Side-chain swaps in a nanobody modelled against a macro domain protein

The target was a macro domain-containing protein from Actinomycetes.

Target sequence: MVVIEVVRGDITEENVDAVVTAANESLLGGGGVDGAVHRAAGPRLAEAGAAIGPCLPGDAMATPAFDLDPPIRHVIHTVGPVWEGGDQGEAEVLASCYRRSVQVAEELGARSMAFPAIATGVYGYPAD

Starting nanobody (numbered sequentially, like the target): QVQLQESGGGLVQAGGSLRLSCATSTHSISDYHMAWFRQAPGKEREFVAVLYWNGGITDYANSVKNRFTISRDNAKNTVYLQMNSLKPEDTAVYYCAARTRHIMIPNPDDPKNWGQGTQVTVSS

Here is the predicted structure of the unmutated complex.
């Protein structure tokens, strides 16, 4: 059972085993939460993303957390829907992001994970 | 669960070469990160090499860089470890491991994710 936190602040400062980032399909970094995660983890995170990517929308992939470790041992990269009016299955894709991210955390043996609140707001899907 | 079968081990003189193979009939290896680990007597299992699922990037332990090459043949559903310039220190049981593309590094503690191993012995 993974303990799940939704974080409005700096997710890179949470005392959890895994942090979820709102990634691009390339896993090479971006703005917002993803940019903050990449800056804090260091450039090896983008190298790891290049090694395992691409990641399709609705899916999730895990890398080491690099300079975030300790305490954060894993970064879980999930790719949300592209916003096109909200009627193109975005809710199903977003639900898949959460489901896949939890599944990946369980496979890693993580006991705790943090989701960014901004990522949930950007996708328009309530965390509950 | 991926069922992996290693082969190609044996006895070889120092400076020689061997090619290890790892095959499966249960799954397509193109969906997995494929790796080699090894374990010498009395030592912990150690990472040797990895080939990521997309085929674009490999990584190697420092002790084997420039001597070992990991590769795959998707048509034969087989991953290879070409081992050149072998040294007595390379003597070990070599294990193939697979991890779904969703997790970057195979977990060495999960026995479901690797084969039974193949012995490589390098004589001086």
């Amino acid at each position: 059972m993974v303990v799940i936190e939704v974080v409005r602040g700096d997710i890179t400062e949470e005392n959890v085993d895994a942090v979820v980032t709102a990634a691009n399909e390339s896993l090479l970094g971006g703005g917002g939460v993803d940019g903050a995660v990449h800056r804090a983890a260091g450039p090896r995170l983008a190298e790891a993303g290049a090694a395992i990517g691409p990641c399709l929308p609705g899916d999730a992939m895990a890398t080491p957390a690099f300079d975030l470790d300790p305490p954060i041992r894993h970064v879980i990269h999930t790719v949300g829907p592209v916003w096109e009016g909200g009627d193109q299955g975005e809710a199903e894709v977003l639900a898949s992001c959460y489901r896949r991210s939890v599944q990946v955390a369980e496979e890693l043996g993580a006991r705790s994970m943090a989701f960014p609140a901004i990522a949930t707001g950007v996708y328009g899907y309530p965390a509950d | 669960q991926v069922q992996l079968q290693e082969s190609g081990g044996g006895l070889v003189q120092a400076g020689g070469s061997l090619r290890l193979s790892c095959a499966t009939s249960t799954h397509s290896i193109s969906d997995y990160h494929m790796a080699w680990f090894r374990q010498a007597p009395g030592k912990e299992r150690e990472f040797v090499a990895v080939l990521y699922w997309n085929g674009g990037i490999t990584d190697y332990a420092n002790s084997v860089k420039n001597r070992f090459t990991i590769s795959r043949d998707n048509a034969k559903n087989t991953v290879y470890l070409q081992m050149n310039s072998l040294k007595p220190e390379d003597t070990a049981v070599y294990y193939c491991a697979a991890r779904t593309r969703h997790i970057m590094i195979p977990n060495p503690d999960d026995p479901k994710n690797w084969g039974q191993g193949t012995q490589v012995t390098v004589s001086s």

All structures and binding outcomes here were computed, and none has experimental support.

The first candidate carried M104F in CDR3, and the modelled complex seemed more loosely bound than the starting design. Binder M104 had rested against target A48, I52, T63 and P64, with its backbone hydrogen bonded to that of A62. The variant could not be placed reliably on the target. A flexible methionine probably fitted among these residues in a way that a rigid ring could not.

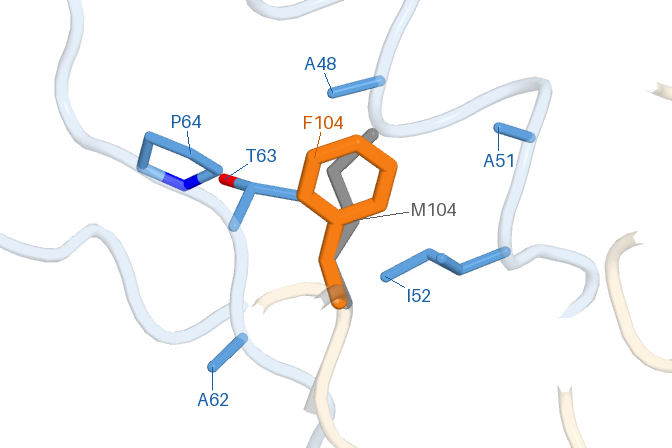
M104F beside target A48, A51, I52, A62, T63 and P64, with the old side chain gray, the new one orange and target residues blue. Dashes in these pictures mark polar contacts in a single prediction; the text goes by what most predictions agree on, which may be fewer bonds.

The predicted effect of Y52L, in CDR2, was detrimental. The binder's tyrosine had lain against target A51 and I52, whereas the leucine variant had no dependable binding geometry. Leucine kept the hydrophobic character, so the ring's breadth or reach may have been what mattered.

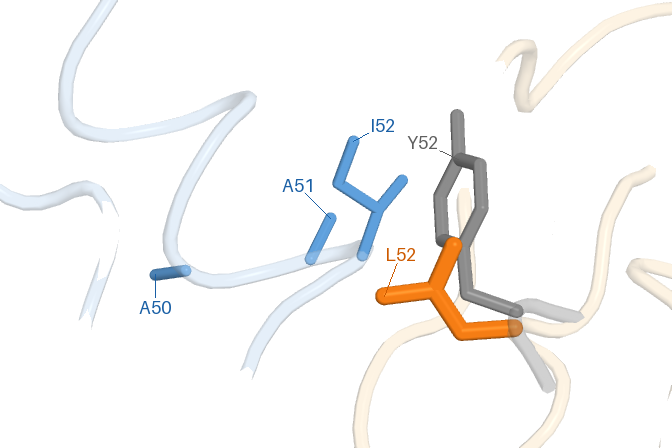
Y52L laid onto the earlier design's pose, near target A50, A51 and I52.

On the next prediction, N54K would make binding weaker. Binder N54, in CDR2, had hydrogen bonded to the backbone of target A51 and G53, where a helix gives way to a loop. The variant's position remained uncertain. Lysine can also donate hydrogen bonds, but was perhaps too long and mobile to replace the compact amide.

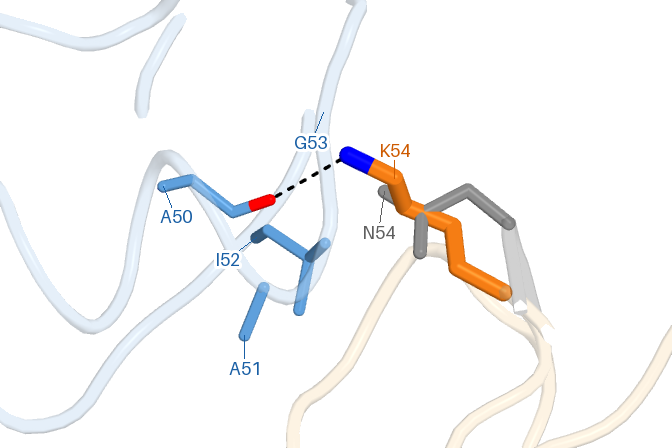
N54K near target A50, A51, I52 and G53.

With I57P applied in CDR2, predicted binding was reduced. The isoleucine had touched target A50 and A51, and no clear arrangement emerged with proline. Proline restricts the backbone and lacks an amide hydrogen, so it may have distorted this part of the binder.

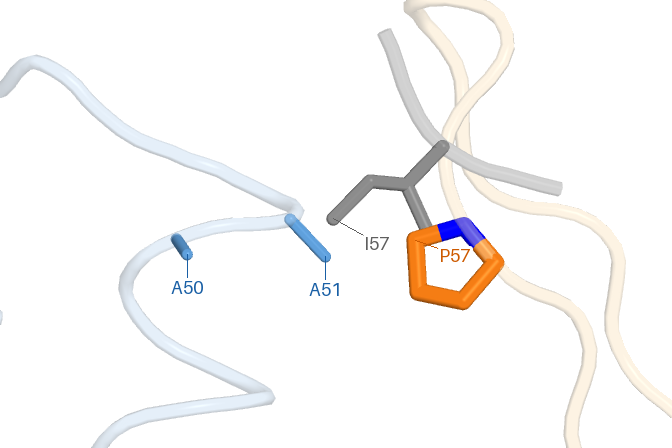
I57P near target A50 and A51.

In silico, the I57S variant's affinity improved over the starting design. Serine gave up the contact with target A50 but stayed against A51, and binder H102 gained packing against target R100. Position 57 apparently did not need hydrophobic bulk, and a small residue without proline's constraints may have let the loops settle better. This candidate became the current lead.

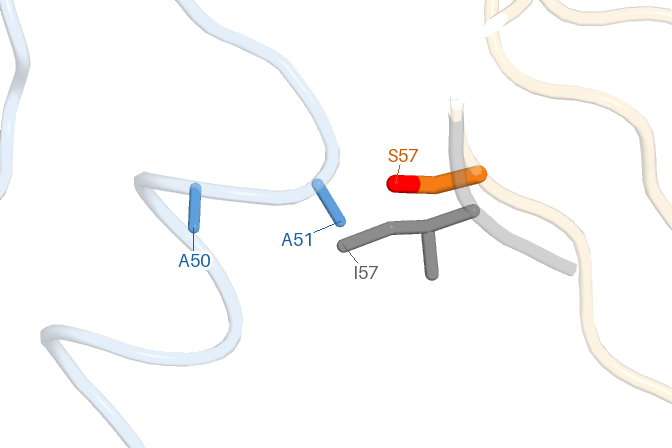
I57S near target A50 and A51.

For I103L, in CDR3 of that lead, computed binding went down sharply. The isoleucine had packed against E107 and L108 on a target helix, but the leucine variant found no convincing placement. Because the two residues are isomers, the result suggested a need for isoleucine's shape, which branches next to the backbone.

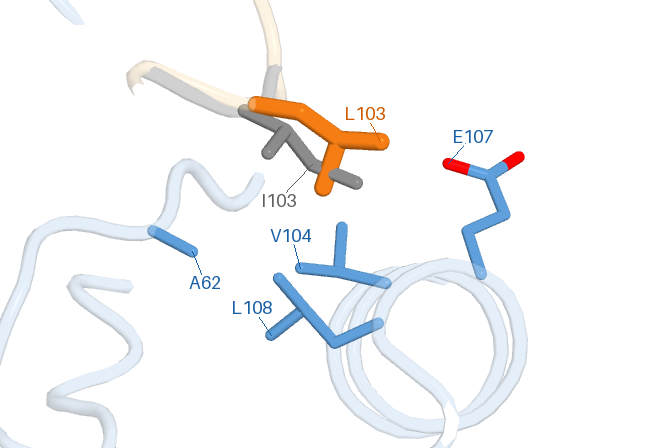
I103L near target A62, V104, E107 and L108.

With P106L, also in CDR3, the modelled complex seemed about as tightly bound as the current lead. The proline had made no lasting contact with the target, while leucine reached target P64. That added contact was apparently too modest to matter, and the swap was not kept.

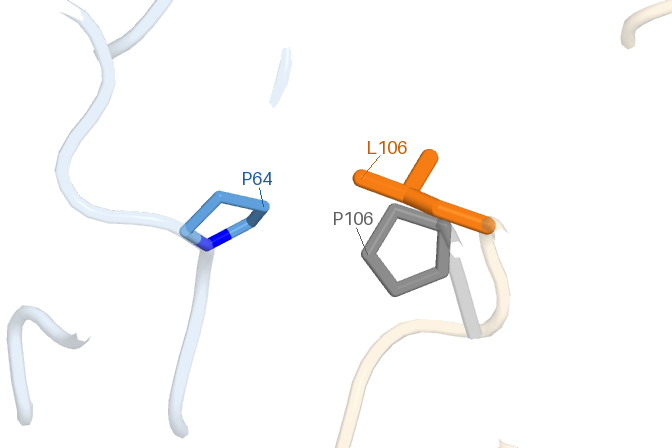
P106L near target P64.

The effect of H102T on predicted binding was strongly detrimental. This CDR3 histidine had hydrogen bonded to target D59 and R100, packed against R100, and paired its backbone with that of A62. The threonine variant could not be positioned with confidence. Its short side chain probably could not span the acidic and basic partners of the imidazole, which can both donate and accept hydrogen bonds.

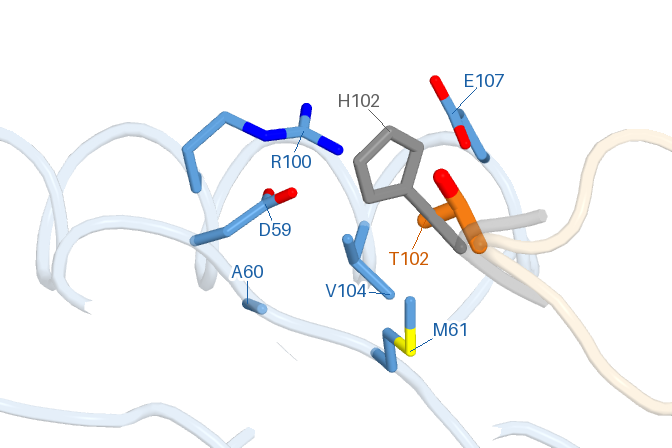
H102T near target D59, A60, M61, R100, V104 and E107.

According to the prediction, N54L would make binding much weaker. Leucine is close to asparagine in size but has no polar group to bond with the backbone of target A51 and G53, and the variant lacked a well-defined pose. Together with the lysine result, this suggested that both polarity and length mattered at binder position 54.

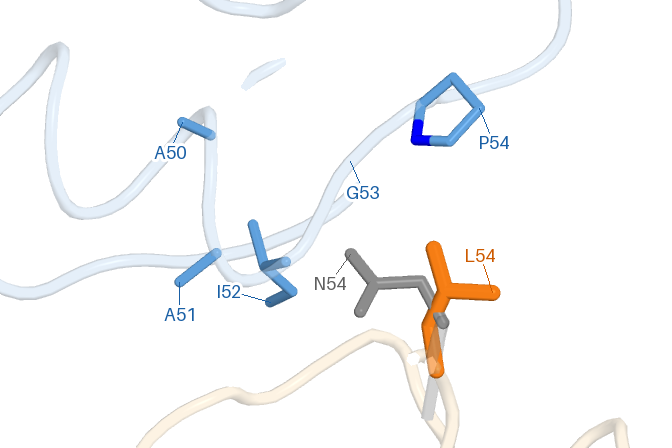
N54L near target A50, A51, I52, G53 and P54.

With P106W applied, binding was predicted to be enhanced. Where proline had made no steady contact, tryptophan packed against both P64 and F66 of the target, and binder I103 additionally met target V104. The broad indole presumably covered this hydrophobic patch more fully than leucine, which had reached only P64. The I57S/P106W design became the current lead.

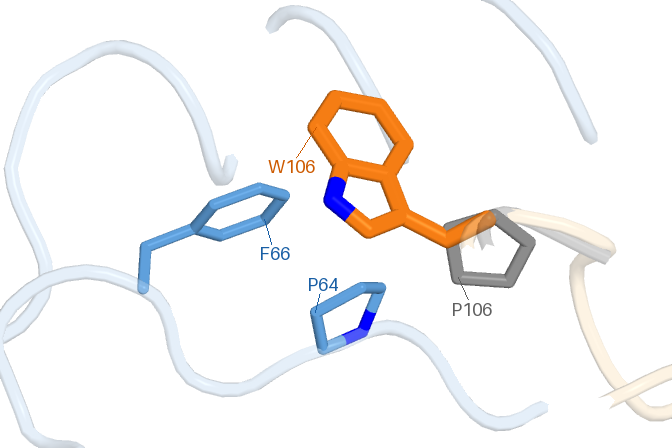
P106W near target P64 and F66.

The N54D variant's computed affinity declined steeply relative to that lead. The asparagine's hydrogen bonds to the backbone of target A51 and G53 gave way to an unresolved binding mode. Aspartate has nearly the same shape, but its carboxylate cannot donate hydrogen bonds and would be repelled by backbone carbonyls. All three swaps here were consistent with a need for a short, neutral donor.

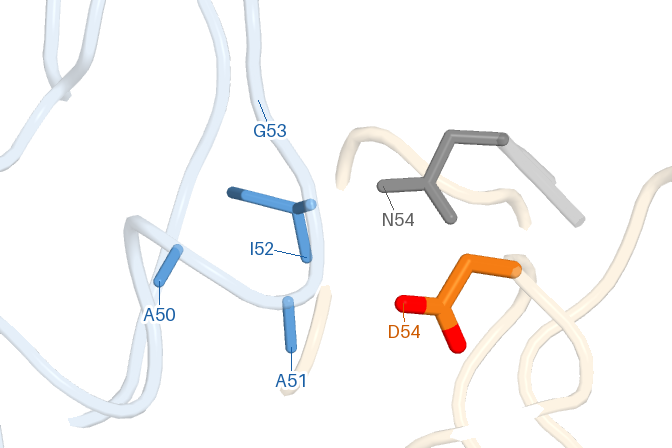
N54D near target A50, A51, I52 and G53.

For R101N, in CDR3, predicted binding dropped markedly. In the current lead, binder R101 formed a salt bridge with target D59 and lay along M61. Asparagine lost the salt bridge and only grazed M61, which suggested that arginine's charge and long aliphatic stem were useful against this target strand.

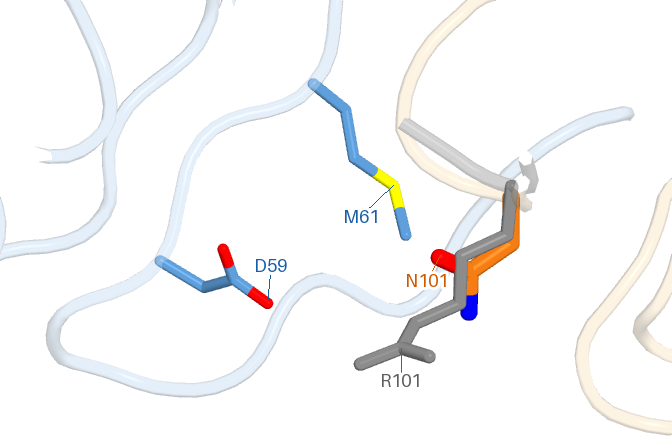
R101N near target D59 and M61.

With R101T, the modelled complex seemed far more loosely bound. No trustworthy pose replaced the one in which arginine engaged target D59 and M61. Threonine, like asparagine, is short and uncharged, and probably fell short for the same reasons.

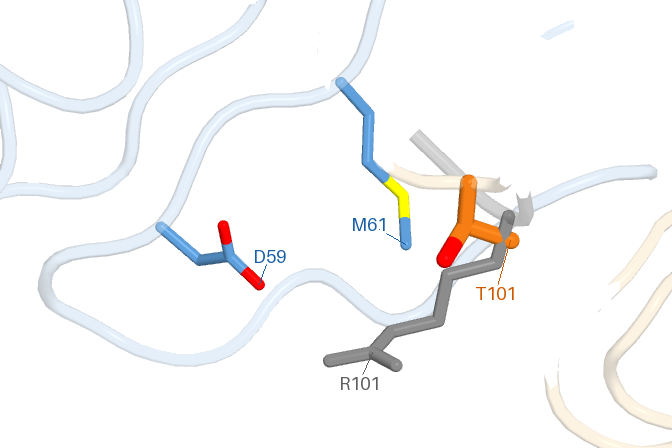
R101T laid onto the earlier design's pose, near target D59 and M61.

The predicted effect of R99N, in CDR3, was strongly favorable. Binder R99 had hydrogen bonded to the backbone of target E107, whereas asparagine made no persistent target contact, and binder I103 also lost its packing against target V104. These losses did not explain the gain. Removing a long, charged side chain may have eased the conformation of CDR3, although this was conjecture. The swap was carried into the current lead.

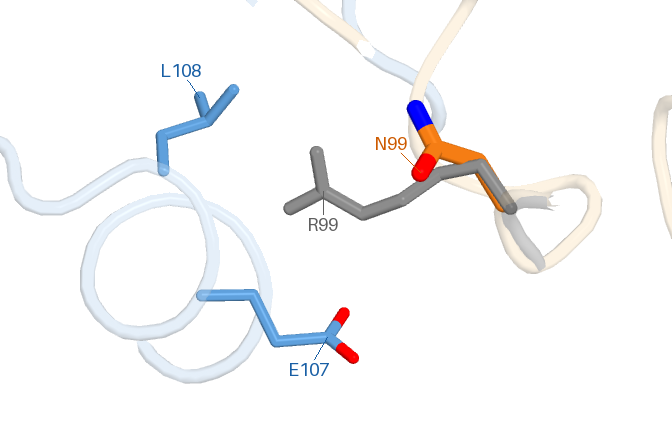
R99N near target E107 and L108.

On the prediction for Y52E, binding would be much weaker. The binder's tyrosine had still covered target A51 and I52, and the glutamate variant could not be located reliably. A charge is poorly suited to such nonpolar partners, and the earlier leucine result also pointed to a preference for the aromatic ring.

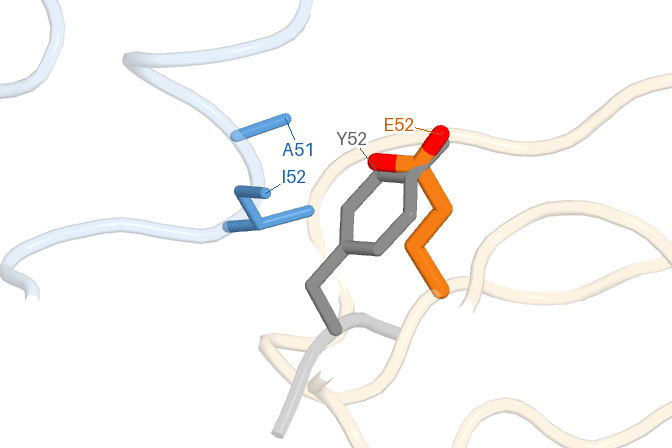
Y52E near target A51 and I52.

The best design overall was I57S/R99N/P106W, which was predicted to bind far better than the starting nanobody and had a confidently modelled interface.

Final sequence: QVQLQESGGGLVQAGGSLRLSCATSTHSISDYHMAWFRQAPGKEREFVAVLYWNGGSTDYANSVKNRFTISRDNAKNTVYLQMNSLKPEDTAVYYCAANTRHIMIWNPDDPKNWGQGTQVTVSS

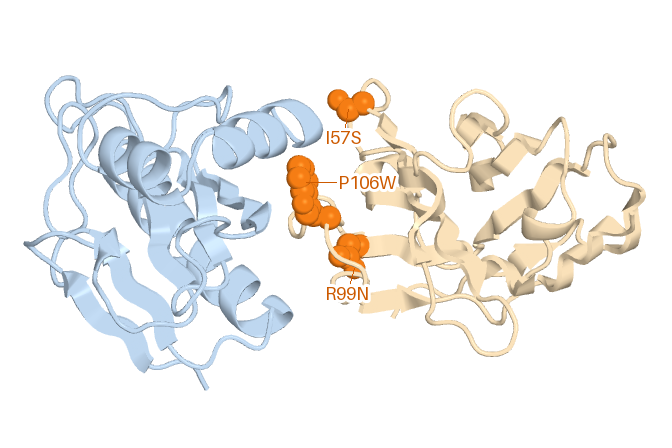
The whole final complex, with the target pale blue, the binder pale orange and side chains that differ from the start shown as orange spheres.

Taken together, the predictions favored a binder that covered target A51 to G53, mainly with CDR2. Binder position 52 preferred an aromatic ring and position 54 a short, neutral amide. Position 57 did best with a small serine, which in the final model hydrogen bonded to the backbone of target A51. Binder H33 and W53 also packed against target I52, but were never varied.

In CDR3, the predictions favored a long, positive side chain at 101 for target D59 and M61, and histidine at 102 for target D59 and R100. They preferred isoleucine at 103 against target E107 and L108, and flexible methionine at 104 against target A48, I52 and T63, with the backbones of binder 102 and 104 bonded to target A62. A large aromatic at 106 suited target P64 and F66, while position 99 did better with asparagine than arginine despite losing its contact. The models disfavored proline at 57, phenylalanine at 104, short replacements at 101 or 102, leucine or glutamate at 52, and charged or nonpolar residues at 54. Even the conservative-looking I103L and N54D carried large predicted penalties.